# Nanobody mutations against a TetR/AcrR family regulator

The target is a TetR/AcrR family transcriptional regulator C-terminal ligand-binding domain-containing protein from Microbispora fusca.

Target sequence: MQAPELTFAVPDTGSLRGDLVELAKQIHRLLSDPANRRVITTVVSALPDRPATAEAAGRFFADRLGREQVVFDRAHARGELADAADSEMILDLLGGNLWFRTLVRAKSADDTYLERLVDTVLTGVAR

Starting nanobody, numbered sequentially along the chain: QVQLQESGGGLVQPGGSLRLSCAASGTITFDFMAGWYRQAPGKERELVASIILEDSTFYAESVEGRFTISRDNVKNTLYLQMNSLKPEDTAMYYCRDVETDSWGQGTQVTVSS

Predicted complex (target, then binder):
């Protein structure tokens, strides 16, 4: 039985890295679909002038962030997180990078790039 | 499994009106970003109207003032009211839900002079 075709399905690959790669792929598919780009760019550009839309976006993404928390809970249970990780920061880094790369830089994000992005986020570069 | 089903297309004279409907099933709710797209022969599929989040609507410049997108959360149905139709509106019209990456199979709208 094939998994449902959901853009925002919560992944369960058995590892934090695998789950975040799947989340990054979901975000990339959303942003790279030509059918979505006109809508996405129109919405993003309108948010400063549409406070009700901005408030609705905040509620929507807070709800979706809550659903994704299980990814981090499972990773903690598996010992993959050293301390309480900032799940919101991690997800914002994935989403923000892919928005910038795809919509601003107009560059593709193939699977190799997505894996490098996730690895960069998880291991950090400080030192 | 069919998750989005369009209806309401047909043949209409210029100046006429049609109301397209898109019935959703399964997990589709139209809560994030939903919309109507159209594709005329030989052309790329283009956005016609979208409804996002709680009730923000956006329209292609070519249909603004003539078309209205709306959503019925009880019936789980997306609508496109098309008024003052022009021959240039002739196309296959598709319903889309972004959250589930779902498309309908399309309904033909033909505006003949």

All structures and outcomes here are computer predictions, with nothing measured in a lab.

## D to E at position 101

Problem: What does lengthening this acidic CDR3 side chain do?

Solution: Predicted affinity is higher, and the candidate becomes the baseline. The aspartate sits near a like charge, target D33, whereas glutamate reaches target R29 and forms a salt bridge. Trading repulsion for attraction probably explains the gain.

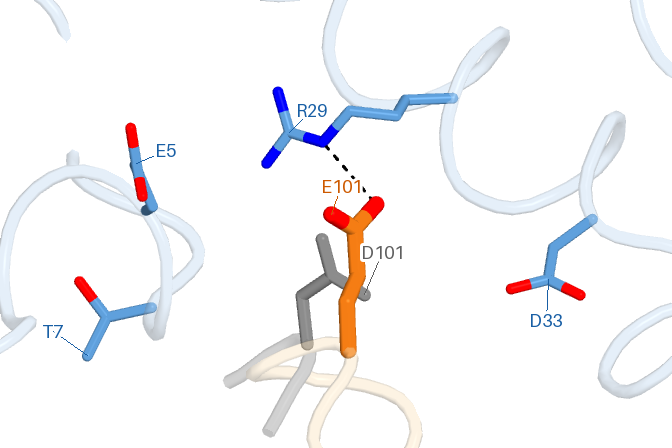
D to E at position 101 near target R29 and D33, with the old side chain gray, the new orange and target residues blue. Only one of the repeated predictions is pictured each time, with dashes for its possible hydrogen bonds; the text follows the consensus of the predictions, so the two can differ.

## F to Y at position 58, E to D at position 101

Problem: CDR2 gains a hydroxyl and CDR3 regains its shorter acid. How does this candidate compare?

Solution: It scores about level with the baseline, which stays. The binder shifts, and its ring at 58 moves from target T42, V43, A46 and R50 to V39 and T42. Binder D101 loses the bridge to target R29. New packing elsewhere, including binder M33 against target N36, may compensate.

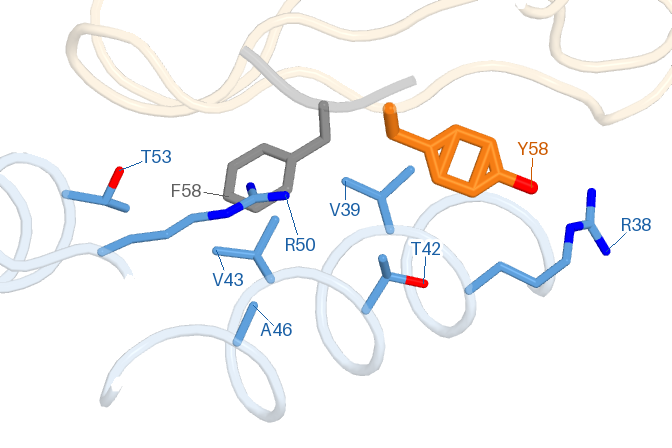
F to Y at position 58, with target V39, T42, V43, A46 and R50.

## S to Y at position 50, E to Y at position 54

Problem: How do two tyrosines in CDR2 fare?

Solution: The pair brings a predicted loss. Binder position 50 touches target V39 either way. Binder Y54 keeps target A56 and adds F60, but gives up a salt bridge to R59. Either that loss or extra bulk could be responsible.

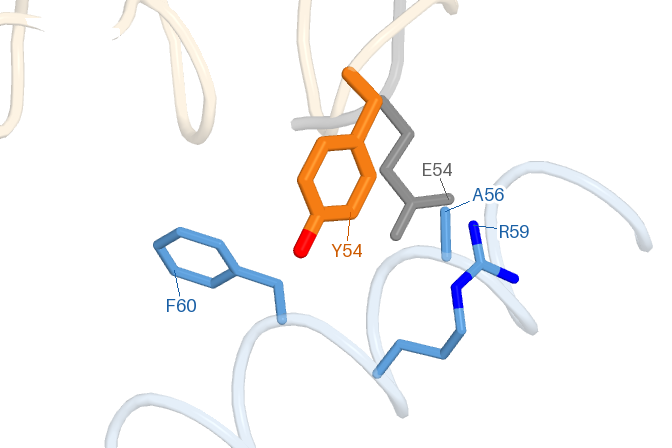
E to Y at position 54, with target A56, R59 and F60.

## F to E at position 58

Problem: What happens when an acid replaces this CDR2 ring?

Solution: Predicted affinity is lower. Glutamate forms a salt bridge with target R50 and still touches T42, but leaves V43 and A46, and the binder shifts. A charge pair apparently cannot replace the ring's broad nonpolar contact.

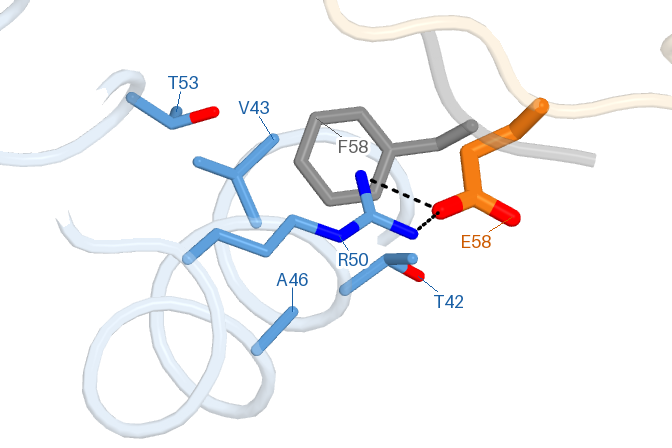
F to E at position 58, with target T42, V43, A46 and R50.

## I to L at position 52, E to W at position 99

Problem: CDR2 takes an isomer and CDR3 a large aromatic. What is the result?

Solution: The candidate scores below the baseline. Binder position 52 keeps its contact with target V43. Binder W99 lies against target F8, L30 and R64, but loses glutamate's T7 contact and R64 salt bridge. Neither mutation can be blamed separately.

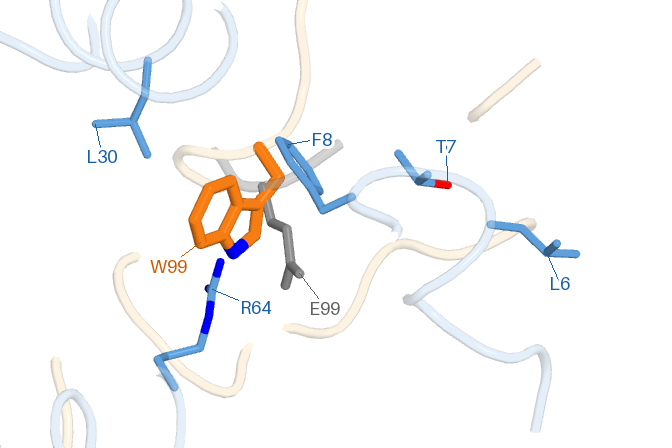
E to W at position 99, with target T7, F8, L30 and R64.

## T to N at position 57, V to T at position 98

Problem: What follows from these polar substitutions in CDR2 and CDR3?

Solution: A large predicted loss follows, with no reliable binding pose. In the baseline, binder T57 hydrogen-bonds through its backbone to target R50, and binder V98 rests on target N36. Either could be disturbed, but the cause is unresolved.

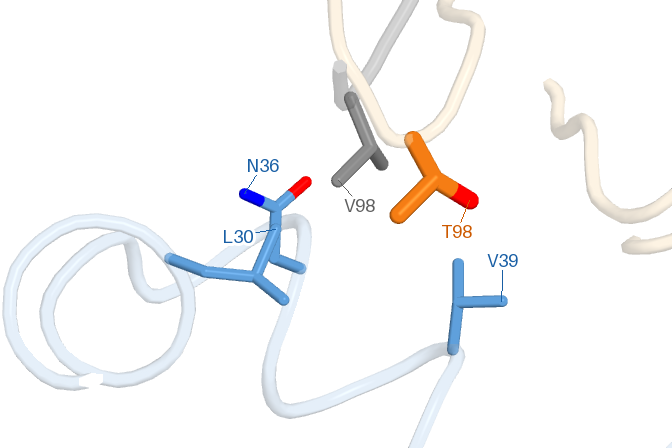
V to T at position 98, with target L30, N36 and V39.

## E to S at position 99, S to D at position 102

Problem: How does moving an acid along CDR3 affect the prediction?

Solution: Predicted affinity is much lower, and the binder's placement becomes uncertain. Serine is probably too short to replace binder E99 against target T7, F8 and R64. Binder S102 has no consistent target contact to lose.

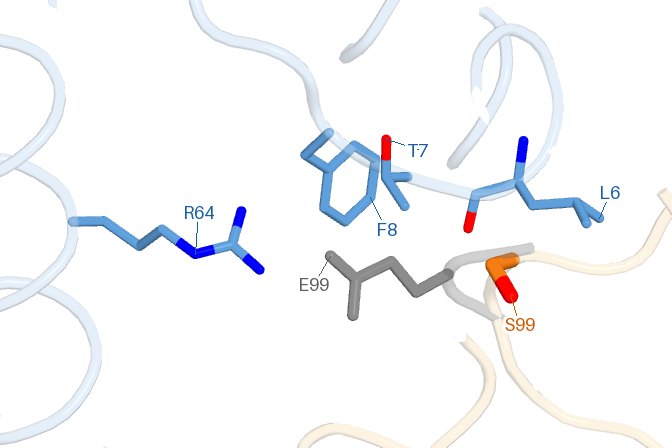
E to S at position 99, overlaid on the baseline pose near target T7, F8 and R64.

## E to T at position 99

Problem: How does threonine alone fare at this CDR3 position?

Solution: It scores far below the baseline, without a dependable pose. This mutation is enough by itself, suggesting that a short polar side chain poorly replaces glutamate's reach toward target F8 and R64.

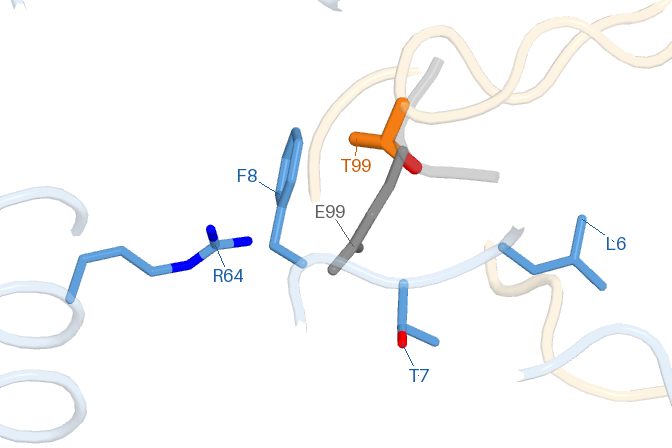
E to T at position 99, overlaid on the baseline pose near target T7, F8 and R64.

## I to M at position 52, F to Y at position 58, R to V at position 96

Problem: Two CDR2 mutations accompany the removal of a CDR3 charge. What happens?

Solution: The predicted loss is large, and no convincing complex emerges. Valine cannot reproduce binder R96's salt bridge to target D33 or its hydrogen bond to N36. That is a plausible cause, though both CDR2 mutations also alter residues touching target V43.

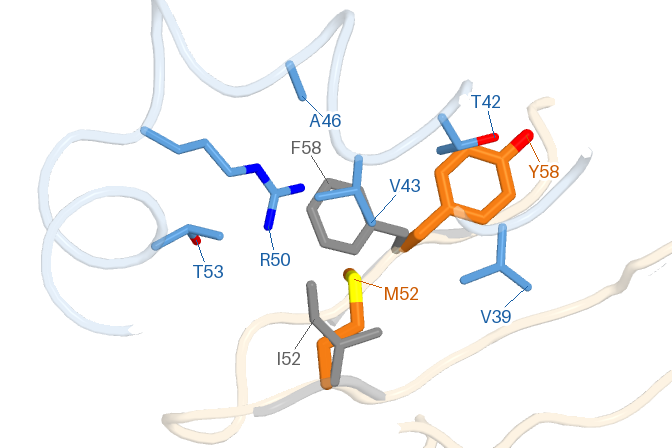
F to Y at position 58 and I to M at position 52, overlaid on the baseline pose near target T42, V43 and T53.

## L to I at position 53

Problem: Does moving a side-chain branch in CDR2 matter?

Solution: Yes, predicted affinity is lower. Both residues touch target A56, A57 and F60, so the contacts do not explain it. Branching nearer the backbone may fit less comfortably.

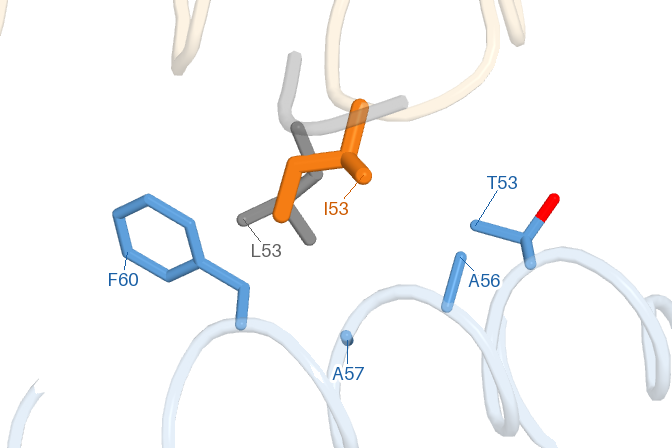
L to I at position 53, with target A56, A57 and F60.

## F to Y at position 32, S to Y at position 50, L to T at position 53

Problem: How does the candidate fare with these mutations across CDR1 and CDR2?

Solution: It scores below the baseline, in a shifted pose. Binder Y32 keeps target F60 and hydrogen-bonds to D63, but leaves F8 and L30. Binder T53 only grazes the surface, while binder Y50 still meets target V39. Reduced hydrophobic packing probably outweighs the new polar contacts.

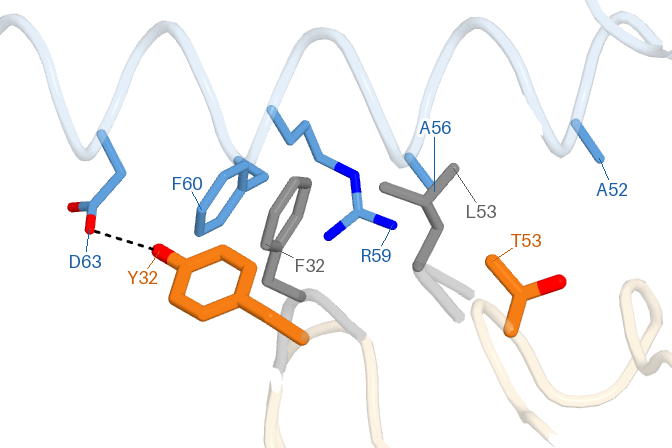
F to Y at position 32 and L to T at position 53 near target A56, F60 and D63, with the old binder overlaid on the new pose.

## F to S at position 58, E to Y at position 99, E to K at position 101

Problem: CDR2 loses a ring, while CDR3 gains one and reverses a charge. What results?

Solution: Predicted affinity is far lower, with no trustworthy pose. The mutations remove the binder's ring over target V43 and A46 and the acids paired with target R64 and R29. Lysine might also repel R29, but the effects cannot be separated.

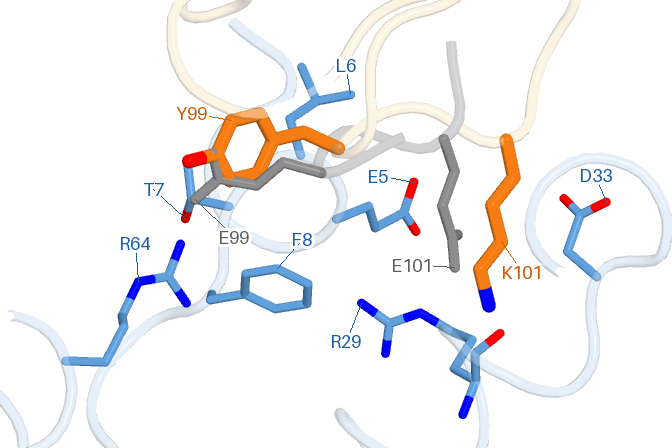
E to Y at position 99 and E to K at position 101, overlaid on the baseline pose near target F8, R29 and R64.

## I to F at position 52, E to Q at position 54, E to L at position 101

Problem: What comes of adding a CDR2 ring and neutralizing acids in CDR2 and CDR3?

Solution: The result is a predicted gain, and all three mutations enter the baseline. Binder F52 extends beyond target V43 to T53 and A57. Binder Q54 has no lasting contact, and binder L101 rests on target D33. Salt bridges to target R59 and R29 disappear, so neither looks essential. Broader packing may compensate, though no mutation earns individual credit.

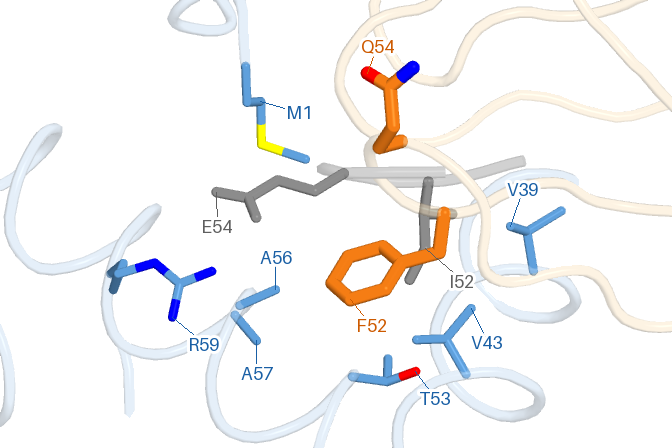
I to F at position 52 and E to Q at position 54, with target V43, T53, A57 and R59.

## F to E at position 52, E to Q at position 99

Problem: CDR2 gains an acid and CDR3 loses one. How does this compare?

Solution: The candidate scores far below the baseline, and its placement is unreliable. Burying a charge against target V43 and A57 would probably be costly. Changing binder E99, which now touches target L6, may also contribute.

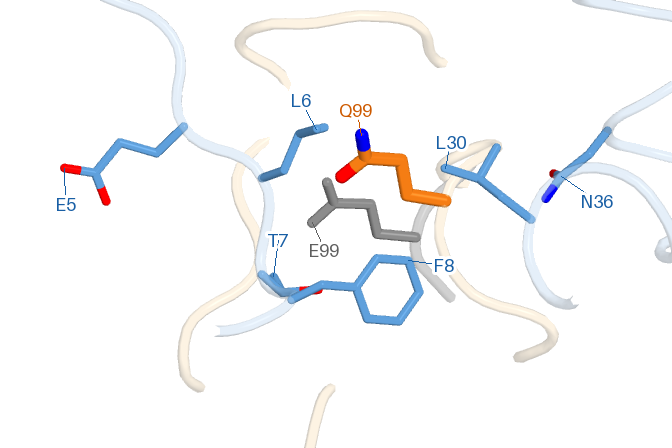
E to Q at position 99, overlaid on the baseline pose near target L6, T7 and F8.

## R to K at position 96, E to L at position 99

Problem: What does CDR3 do with a different base and a leucine?

Solution: Predicted affinity is higher, and both mutations join the baseline. Binder K96 preserves the salt bridge to target D33, adding contact with A35 and a hydrogen bond to N36. Binder L99 nestles against target L6 and F8 and forms a backbone-to-backbone hydrogen bond with L6. Leucine plausibly suits these nonpolar neighbors, but either mutation could drive the gain.

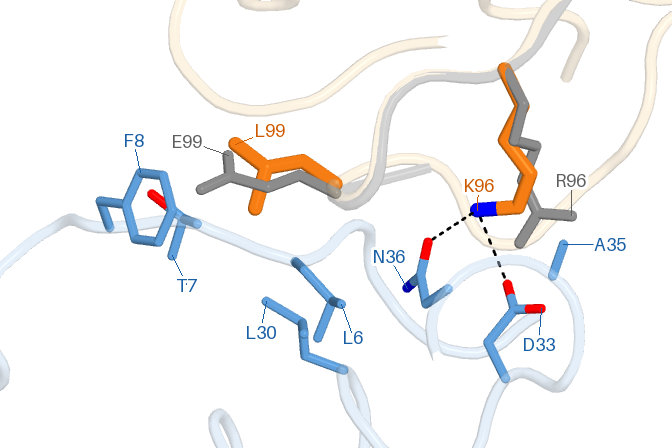
E to L at position 99 and R to K at position 96, with target L6, F8, D33 and N36.

## T to I at position 27, F to N at position 32

Problem: One CDR1 position becomes nonpolar and another polar. What is the effect?

Solution: There is a large predicted loss. Binder I27 gains contact with target M1 and Q2, but binder N32 keeps only F60 of the target's F8, F60 and F61. Binder L99 and L101 also lose target L6. The missing ring may help hold this region together.

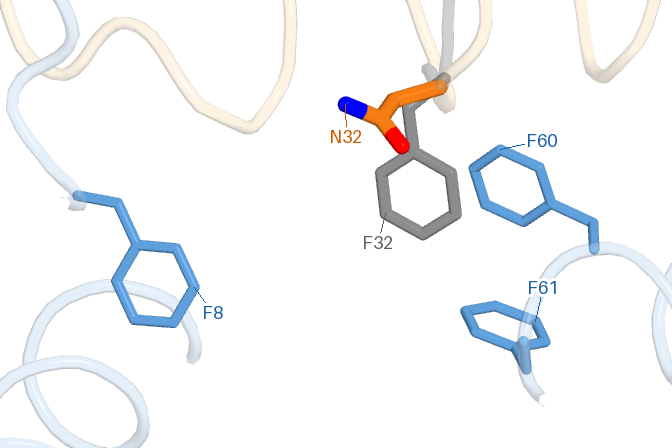
F to N at position 32, with target F8, F60 and F61.

## F to W at position 32, S to N at position 56

Problem: How do larger side chains in CDR1 and CDR2 fare?

Solution: They score well below the baseline. Binder N56 retains serine's hydrogen bond to target T53, while binder W32 keeps target F60 and F61 but loses F8. Binder F52 and F58 also shed contacts, suggesting that added bulk disturbs the fit.

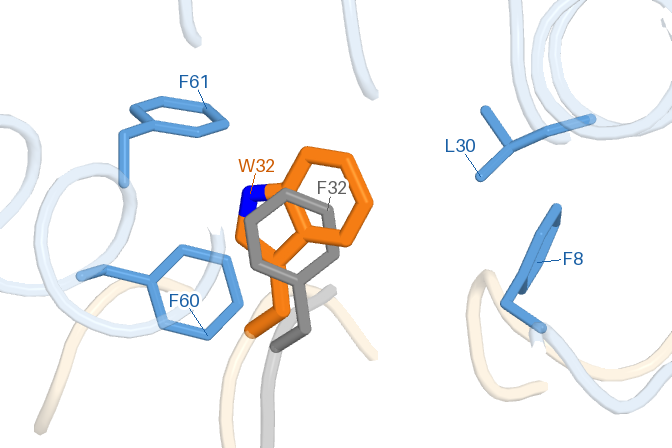
F to W at position 32, with target F8, F60 and F61.

## F to M at position 52

Problem: What happens when a flexible nonpolar chain replaces this CDR2 ring?

Solution: Predicted affinity is much lower. Methionine touches target V43 and T53 but misses A57. Farther away, binder F32 loses target F8 and binder L99 loses target L6. The rigid ring seems to support the wider interface.

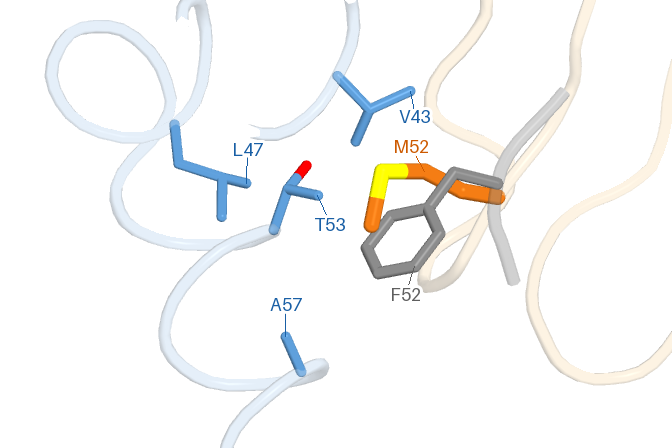
F to M at position 52, with target V43, T53 and A57.

## S to L at position 50, F to Q at position 58, T to K at position 100

Problem: How does this combination of CDR2 and CDR3 mutations compare?

Solution: It brings a large predicted loss and no credible pose. Binder S50 and T100 only brush the target in the baseline, whereas binder F58 covers target T42, V43, A46 and R50. Losing that ring is a likely contributor, though crowding from the larger residues is possible.

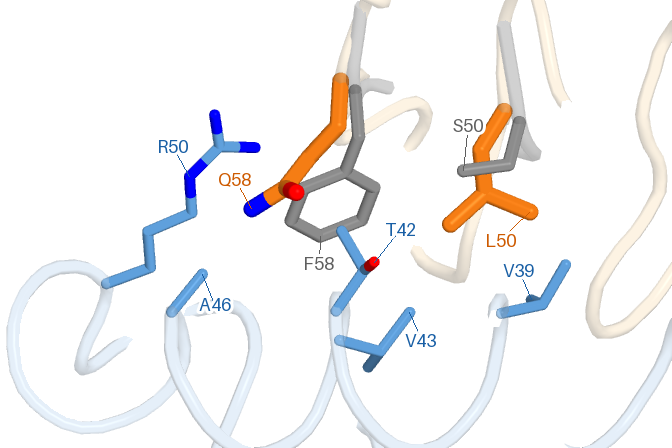
F to Q at position 58 and S to L at position 50, overlaid on the baseline pose near target V39, T42 and V43.

## What the predictions favor

The best candidate carries F52, Q54, K96, L99 and L101. It scores far above the starting nanobody, with a confidently predicted interface.

Final sequence: QVQLQESGGGLVQPGGSLRLSCAASGTITFDFMAGWYRQAPGKERELVASIFLQDSTFYAESVEGRFTISRDNVKNTLYLQMNSLKPEDTAMYYCKDVLTLSWGQGTQVTVSS

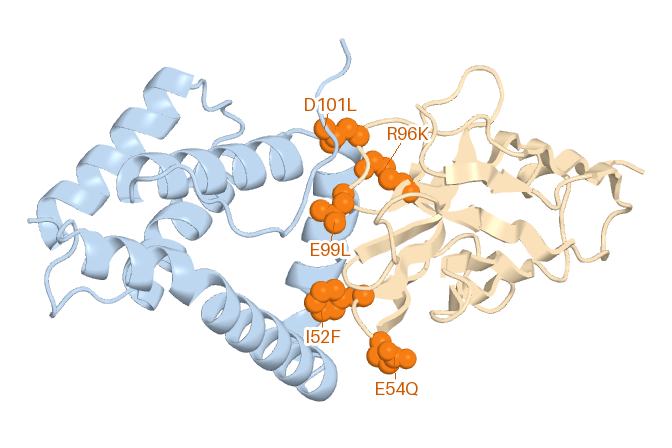
The final complex, with the target pale blue, the binder pale orange and side chains differing from the start as orange spheres.

The predictions favor closely fitted hydrophobic side chains on the target's helices. Binder F32 meets target F8, F60 and F61, binder F52 spans target V43, T53 and A57, and binder F58 covers target T42, V43, A46 and R50. Binder position 53 prefers leucine to isoleucine against target A56, A57 and F60.

In CDR3, the favored arrangement pairs a positive charge at 96 with target D33 and sets leucines at 99 and 101 against target L6. These residues arrive in combinations, so their individual value is uncertain.

The predictions argue against short polar residues at binder position 99, replacing the rings at 32, 52 or 58 with polar or flexible chains, and trading broad packing for a salt bridge.